The target was a bacterial nucleotidyl transferase of the AbiEii/AbiGii toxin family.

Target sequence: MNEPSFTRPALWEDVLDLARKLNRRGTRYILVGGYALAAHGLVRMTTDIDIAVATDADNNQRWIAALAELPDGVARELTGEDDPFSGDLLHAIRINDEFTVDIMPSVAGISFAELTQHTEQLILDGETIPVLNLQGLLKTKQQSTRPKDQADAALLRDALAGLSHPPPAVS

Starting nanobody sequence: QWQLVESGGGLVQAGGSLRLSCTASGFTLSNADMGWYRQTAGNEREWVAFIHIGGKTEYADSVKGRFTISRDNAKNTVYLQMNSLKPEDTAVYYCAAFSVEEGPLSWGQGTPVTVSS

Predicted structure:
């Protein structure tokens, strides 16, 4: 990222604030990517918020409205436009507001519909956030040739193996 | 307490049809996205079909054109119409619901489908 801009890395308080906006509107979404890895304790730092969303027109109006409340209002450009997910080939939508949110109809070719079976709940400051579980995260990473995704997949395989052999207690 | 109960499975010859039903109790299906999934012994569950709250549908490539998911909100029931069945469609079929407040709902016991040649 070499462009001078006002977009900053997202923080956990930004994840929480976004989740409140999405939840208030009844949006169907799943936290994925870097912040989902962070929710499982597998990474310390990530910059973008990635959410997978249900792609029906009603849900699209909900996440557009929620994202339009972000400080720079970038998502307002989508208000009144044709439904972003009406076609046969769906692409992620990047909202570069004060921080970046990626709105994903699928992750690594895995649709929201399939991802829902790999979802668990994170409770953060009284807010319920649906998060992709370890198995779902591995599915999104395991076929990628990108070195970062292969490193993530290795961490995920280790974490899944640890569920079969609980780690020693920590004092 | 909410439940999802699958029914309508059975034995059918290849090329035949079955209609599976998934009936909810304890919550209203119109407030959730609904999916059908299937599982063969020794394998993980495979997504089959999905219907959004607003009625938009999605299908796995392996069933597109042969299977149809639909919803009857008055009966609190989701259907999977399975046509042109193949032996490869043999599996236990499960439905599931998704909402933000509760996440994926628990799976029922499933309904077995066997397609013989």
């Amino acid at each position: 990222m070499n462009e001078p801009s006002f977009t900053r890395p997202a923080l956990w308080e930004d994840v929480l604030d976004l989740a409140r906006k999405l939840n208030r509107r009844g949006t169907r979404y799943i936290l994925v990517g870097g912040y989902a890895l962070a929710a499982h304790g597998l990474v310390r730092m990530t910059t973008d918020i990635d959410i997978a969303v249900a792609t029906d027109a009603d849900n699209n109006q909900r996440w557009i409205a929620a994202l339009a409340e972000l400080p720079d209002g970038v998502a307002r450009e989508l208000t009144g436009e044709d439904d972003p997910f009406s076609g046969d080939l769906l692409h992620a939508i990047r909202i570069n507001d004060e921080f970046t949110v990626d709105i994903m109809p699928s992750v690594a070719g895995i649709s929201f519909a399939e991802l829902t079976q790999h979802t668990e709940q994170l409770i953060l400051d009284g807010e319920t956030i649906p998060v992709l579980n370890l198995q779902g995260l591995l599915k999104t990473k395991q076929q990628s040739t990108r070195p970062k995704d292969q490193a993530d997949a290795a961490l995920l395989r280790d974490a899944l193996a640890g569920l079969s052999h609980p780690p020693p207690a920590v004092s | 307490q909410w439940q999802l109960v699958e029914s309508g499975g059975g034995l059918v010859q290849a090329g035949g049809s079955l209609r599976l039903s998934c009936t909810a109790s304890g919550f209203t299906l119109s407030n959730a996205d609904m999916g059908w999934y299937r599982q063969t012994a020794g394998n993980e569950r495979e997504w089959v079909a999905f219907i959004h709250i607003g009625g938009k549908t999605e299908y796995a490539d392996s069933v597109k054109g042969r299977f149809t998911i639909s919803r009857d909100n008055a009966k609190n029931t989701v259907y999977l119409q399975m046509n042109s069945l193949k032996p490869e469609d043999t599996a236990v079929y499960y439905c599931a619901a998704f909402s933000v407040e509760e996440g994926p709902l628990s799976w029922g016991q499933g309904t077995p489908v066997t397609v013989s040649s």

All structures and binding outcomes here were computed, and none was measured.

The way I read the prediction, K56→H in the binder's CDR2 was a large loss for binding. The lysine had hydrogen-bonded to the backbone of target F85, which a shorter histidine may have been unable to reach. The mutant could not be placed reliably on the target.

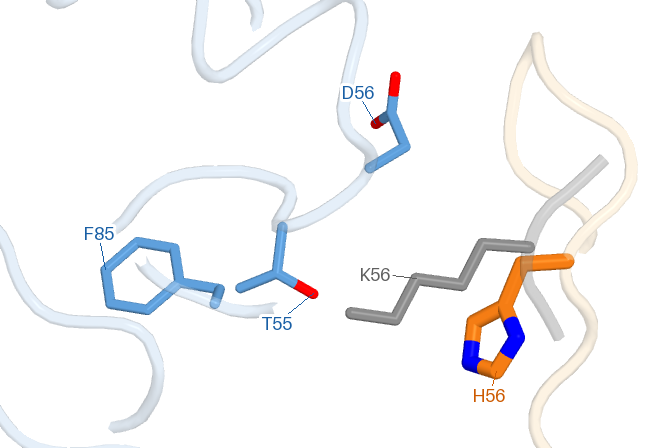
K56→H, with the old side chain in gray, the new one in orange, and target T55, D56 and F85 in blue. Only one of the repeated predictions is pictured each time, with dashes for its possible hydrogen bonds; the text goes by what most predictions agree on, which may be fewer bonds.

Applied to the starting design, D33→F in CDR1 strongly disfavored predicted binding. The aspartate had formed a salt bridge with target R28, although it also lay near the negative charge of target D56. Phenylalanine could offer no such bridge, and no dependable complex emerged.

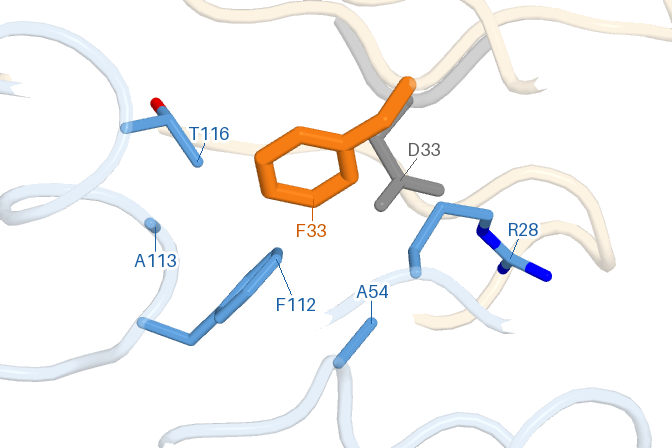
D33→F laid onto the earlier pose, with target R28, A54 and F112.

The binder with V100→Y was expected to bind far less avidly than the starting design. This CDR3 valine had rested against target R28. A bulky ring may have crowded that spot, but the mutant's position was too uncertain to tell.

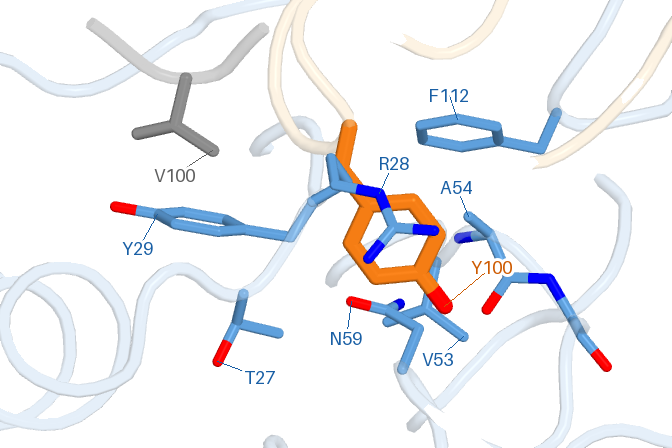
V100→Y overlaid on the earlier pose, with target T27, R28 and Y29.

When K56→L was introduced, predicted binding declined. Leucine's side chain could not donate a hydrogen bond to the backbone of target F85, and no clear binding mode was found. Together with the histidine result, this suggested a need for lysine's reach and charged tip.

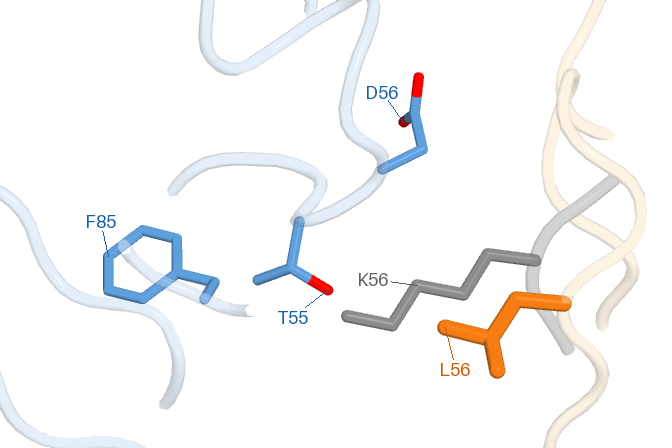
K56→L beside target T55, D56 and F85.

As I saw it, D33→M was a heavy loss for modelled binding. Methionine, though more flexible than phenylalanine, also left the binder without a reliable placement. The likely common cause was the missing salt bridge to target R28.

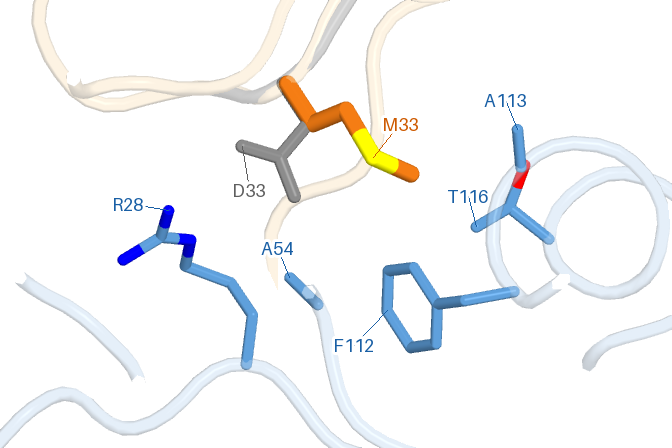
D33→M laid onto the earlier pose, with target R28, A54 and F112.

Made in the starting design, I53→D in CDR2 weighed heavily against predicted binding. Isoleucine had packed against target R28, and the mutant gave no trustworthy complex. An acid beside an arginine might sound attractive, but it probably sacrificed nonpolar contact while adding negative charge near target D56 and D58.

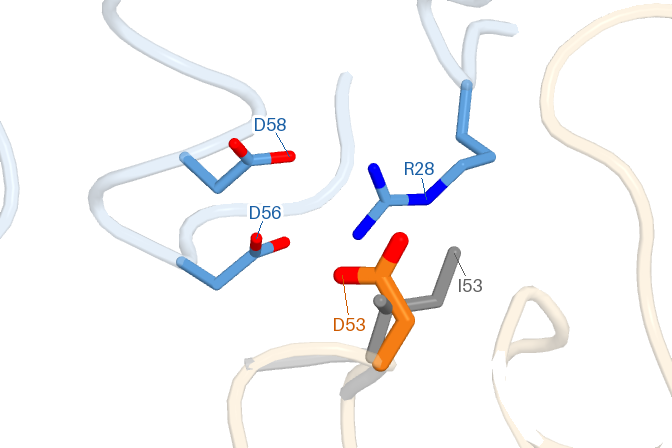
I53→D overlaid on the earlier pose, with target R28, D56 and D58.

The binder with P104→Q was predicted to bind far more avidly than the starting design, and it became the best design so far. In CDR3, proline had lain against target T119, whereas glutamine lay against target Q121. The longer side chain may have fitted that strand better, or removing proline's rigid ring may have let the loop settle.

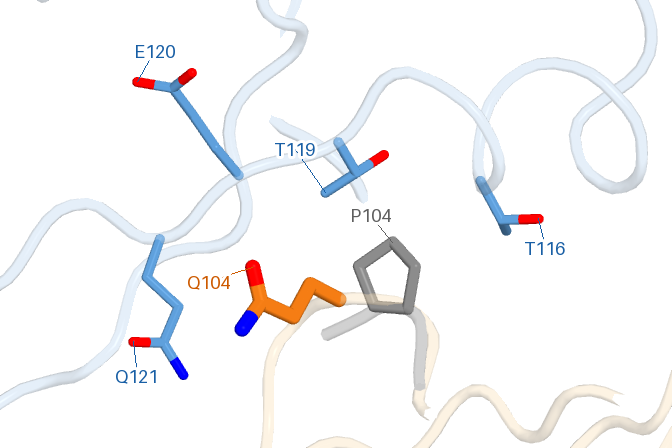
P104→Q with target T116, T119, E120 and Q121.

When G54→S was added to the design carrying Q104, computed binding held steady. The CDR2 glycine had only grazed target D56, and serine made fuller contact with it. That contact apparently added little, so glycine stayed.

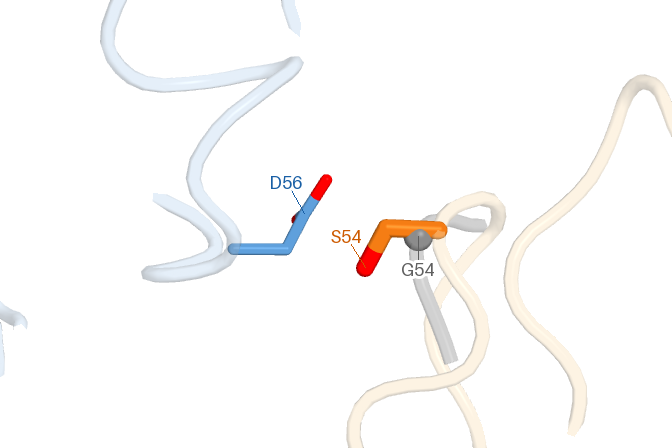
G54→S next to target D56.

By my reading, G103→P in CDR3 was a non-event for predicted binding. Glycine had skimmed the target's strands, while proline packed against target Q121, T128 and P130, and binder Q104 gained contact with target T119. However, the backbone of binder E102 lost its hydrogen bond to target Q121. The changes may have cancelled out, and the substitution was not kept.

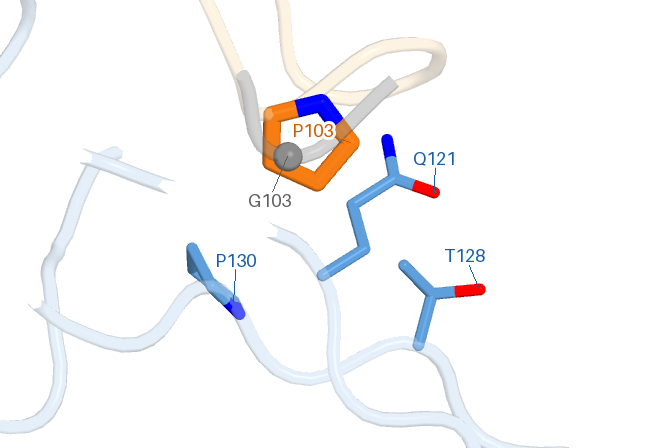
G103→P with target Q121, T128 and P130.

Applied to the best design so far, F98→Y in CDR3 disfavored modelled binding. Tyrosine kept phenylalanine's contacts with target R28, F112 and T116 and added a hydrogen bond to the backbone of target Y29. Those contacts did not explain the decline, though burying the hydroxyl may have cost more than its new bond returned.

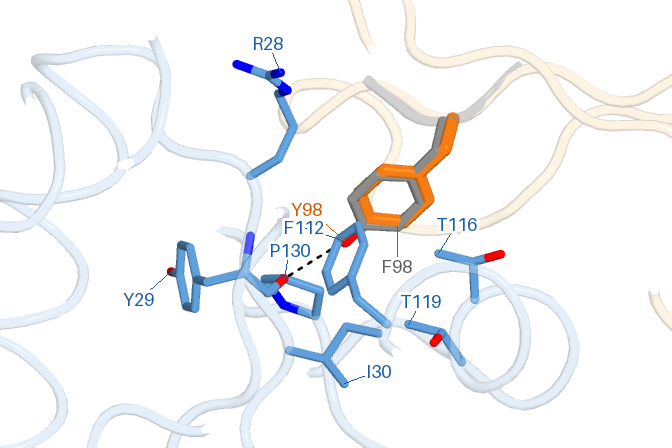
F98→Y among target R28, Y29, F112 and T116.

The binder with F50→V was expected to bind much less avidly than the best design so far. The CDR2 phenylalanine had covered F112 and A113 on a target helix. Valine reached only A113, and the binder shifted on the target, suggesting that the large ring had helped to seat it.

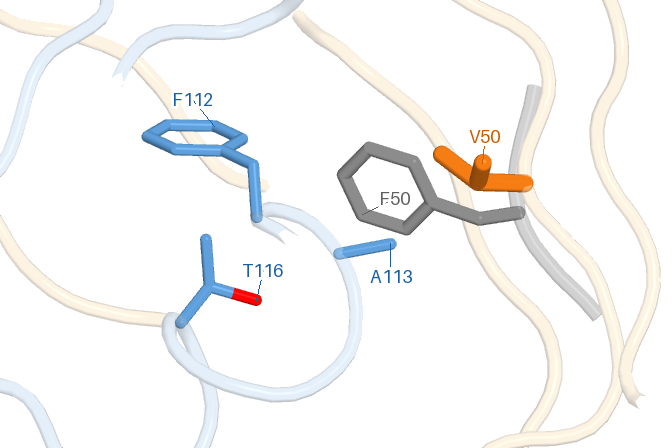
F50→V facing target F112, A113 and T116.

When H52→Y was introduced into CDR2, predicted binding improved, and this mutant, still carrying Q104, became the best design so far. Histidine had touched target A54 and D56. Tyrosine kept both contacts and also reached target F112, so its longer aromatic side chain probably extended the hydrophobic packing.

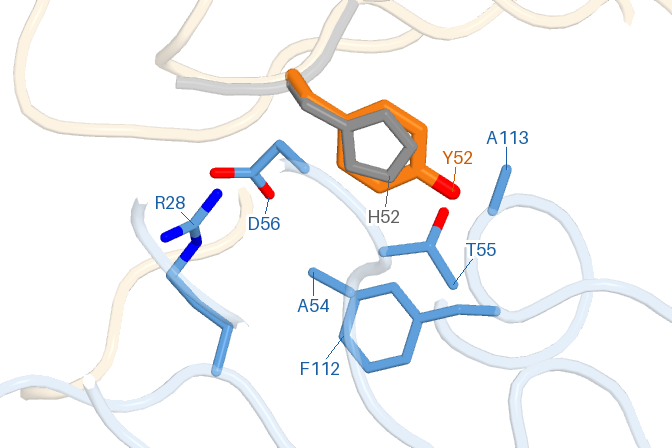
H52→Y with target A54, D56 and F112.

To my eye, E58→H in CDR2 was a large loss for computed binding. Glutamate had hydrogen-bonded to target S111, while histidine only brushed S111 and A113. Binder K56 also lost its bond to the backbone of target F85. New contacts from binder F98 to target P130 and from binder V100 to target N23 apparently could not make up for those two bonds.

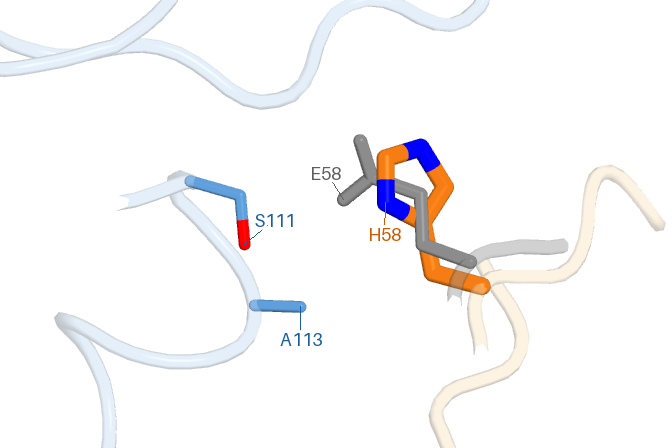
E58→H near target S111 and A113.

Placed in the best design so far, L105→F in CDR3 sharply disfavored predicted binding. Both side chains lay against target T116 and Q117, and binder W107 gained contact with Q117. But two hydrogen bonds disappeared, one from the backbone of binder R45 to target Q117 and one from binder E58 to target S111. The larger ring may have nudged these partners out of alignment.

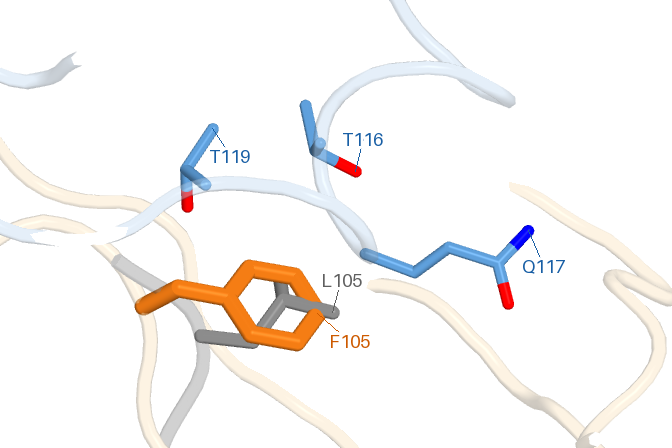
L105→F with target T116, Q117 and T119.

The binder with E102→Q was predicted to bind about as avidly as the best design so far. This CDR3 residue bonded to target Q121 through its own backbone before and after, which probably explained why its charge mattered little. Binder K56 lost its bond to target F85 here too, without an evident penalty, so that bond alone seemed unlikely to account for the lysine's value. Glutamate was retained.

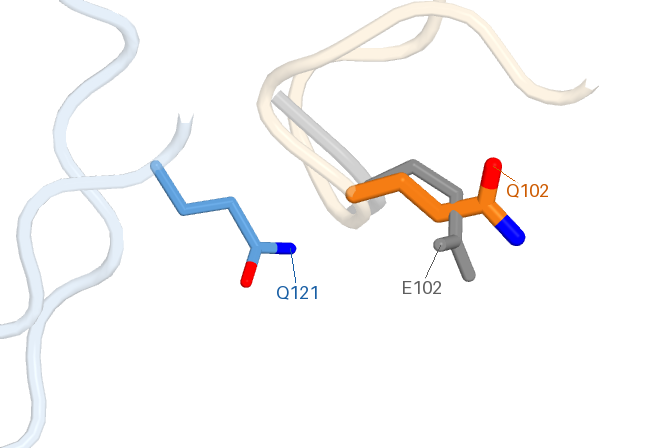
E102→Q beside target Q121.

When D33→S was introduced, modelled binding fell steeply. Aspartate had both packed against target R28 and paired with its charge, and with serine no convincing complex formed. A small polar residue had now fared as poorly as two larger nonpolar ones, pointing to charge more than size.

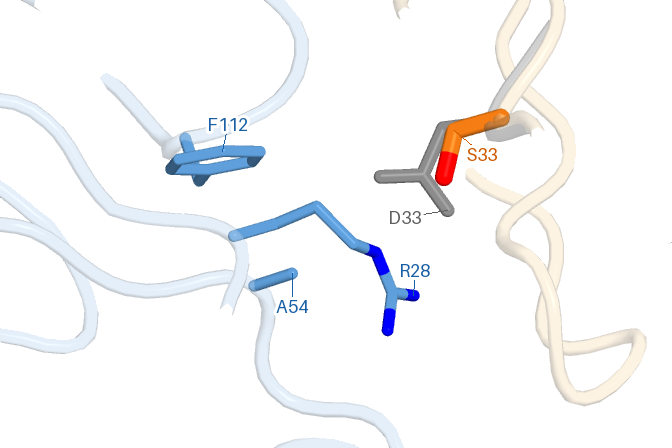
D33→S laid onto the earlier pose, with target R28, A54 and F112.

The way I saw it, G103→N was a loss for predicted binding. Where glycine had made only glancing contact, asparagine hydrogen-bonded to the backbones of target T27 and Y29 and leaned on target P130. Meanwhile, binder Y52 lost its contact with target F112, which may have outweighed the new bonds.

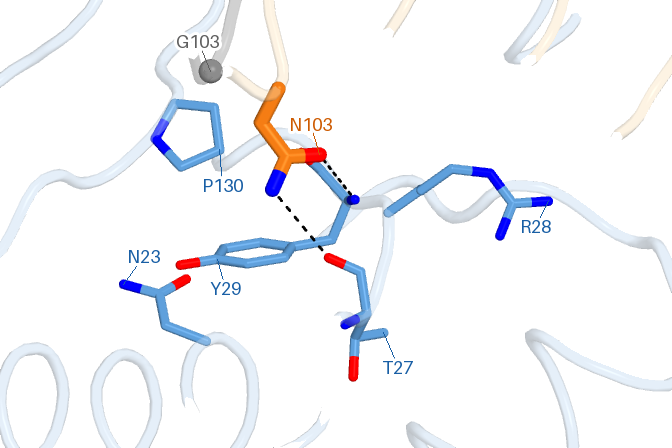
G103→N with target T27, Y29 and P130.

The best design overall carried H52→Y/P104→Q and was predicted to bind far better than the start, with a confidently modelled interface.

Final sequence: QWQLVESGGGLVQAGGSLRLSCTASGFTLSNADMGWYRQTAGNEREWVAFIYIGGKTEYADSVKGRFTISRDNAKNTVYLQMNSLKPEDTAVYYCAAFSVEEGQLSWGQGTPVTVSS

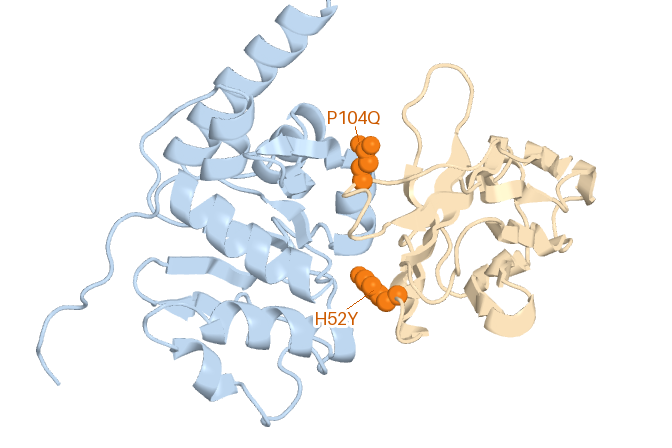
The whole final complex, with the target in pale blue, the binder in pale orange, and the side chains from H52→Y/P104→Q as orange spheres.

For this target, the predictions favored a binder that surrounded target R28, with a negative charge from D33 and nonpolar packing from I53, F98 and V100. Along the target helix from F112 to Q117, they favored aromatic rings at binder F50, Y52 and F98, with leucine at 105. Binder framework residues Y37, R45 and W47 also met this helix, and binder E44 paired with target K139, although none of these was varied. The preferred polar side chains were long ones: binder K56 at target T55, D56 and F85, binder E58 at target S111, and binder Q104 at target Q121.

The predictions tolerated serine at binder position 54, glutamine at 102 and proline at 103, without rewarding them. They argued against removing the charge at 33, replacing K56 or E58, putting an acid at 53, shrinking F50, or enlarging V100 or L105. They also disfavored tyrosine at 98 and asparagine at 103, even though both added hydrogen bonds to the target's backbone.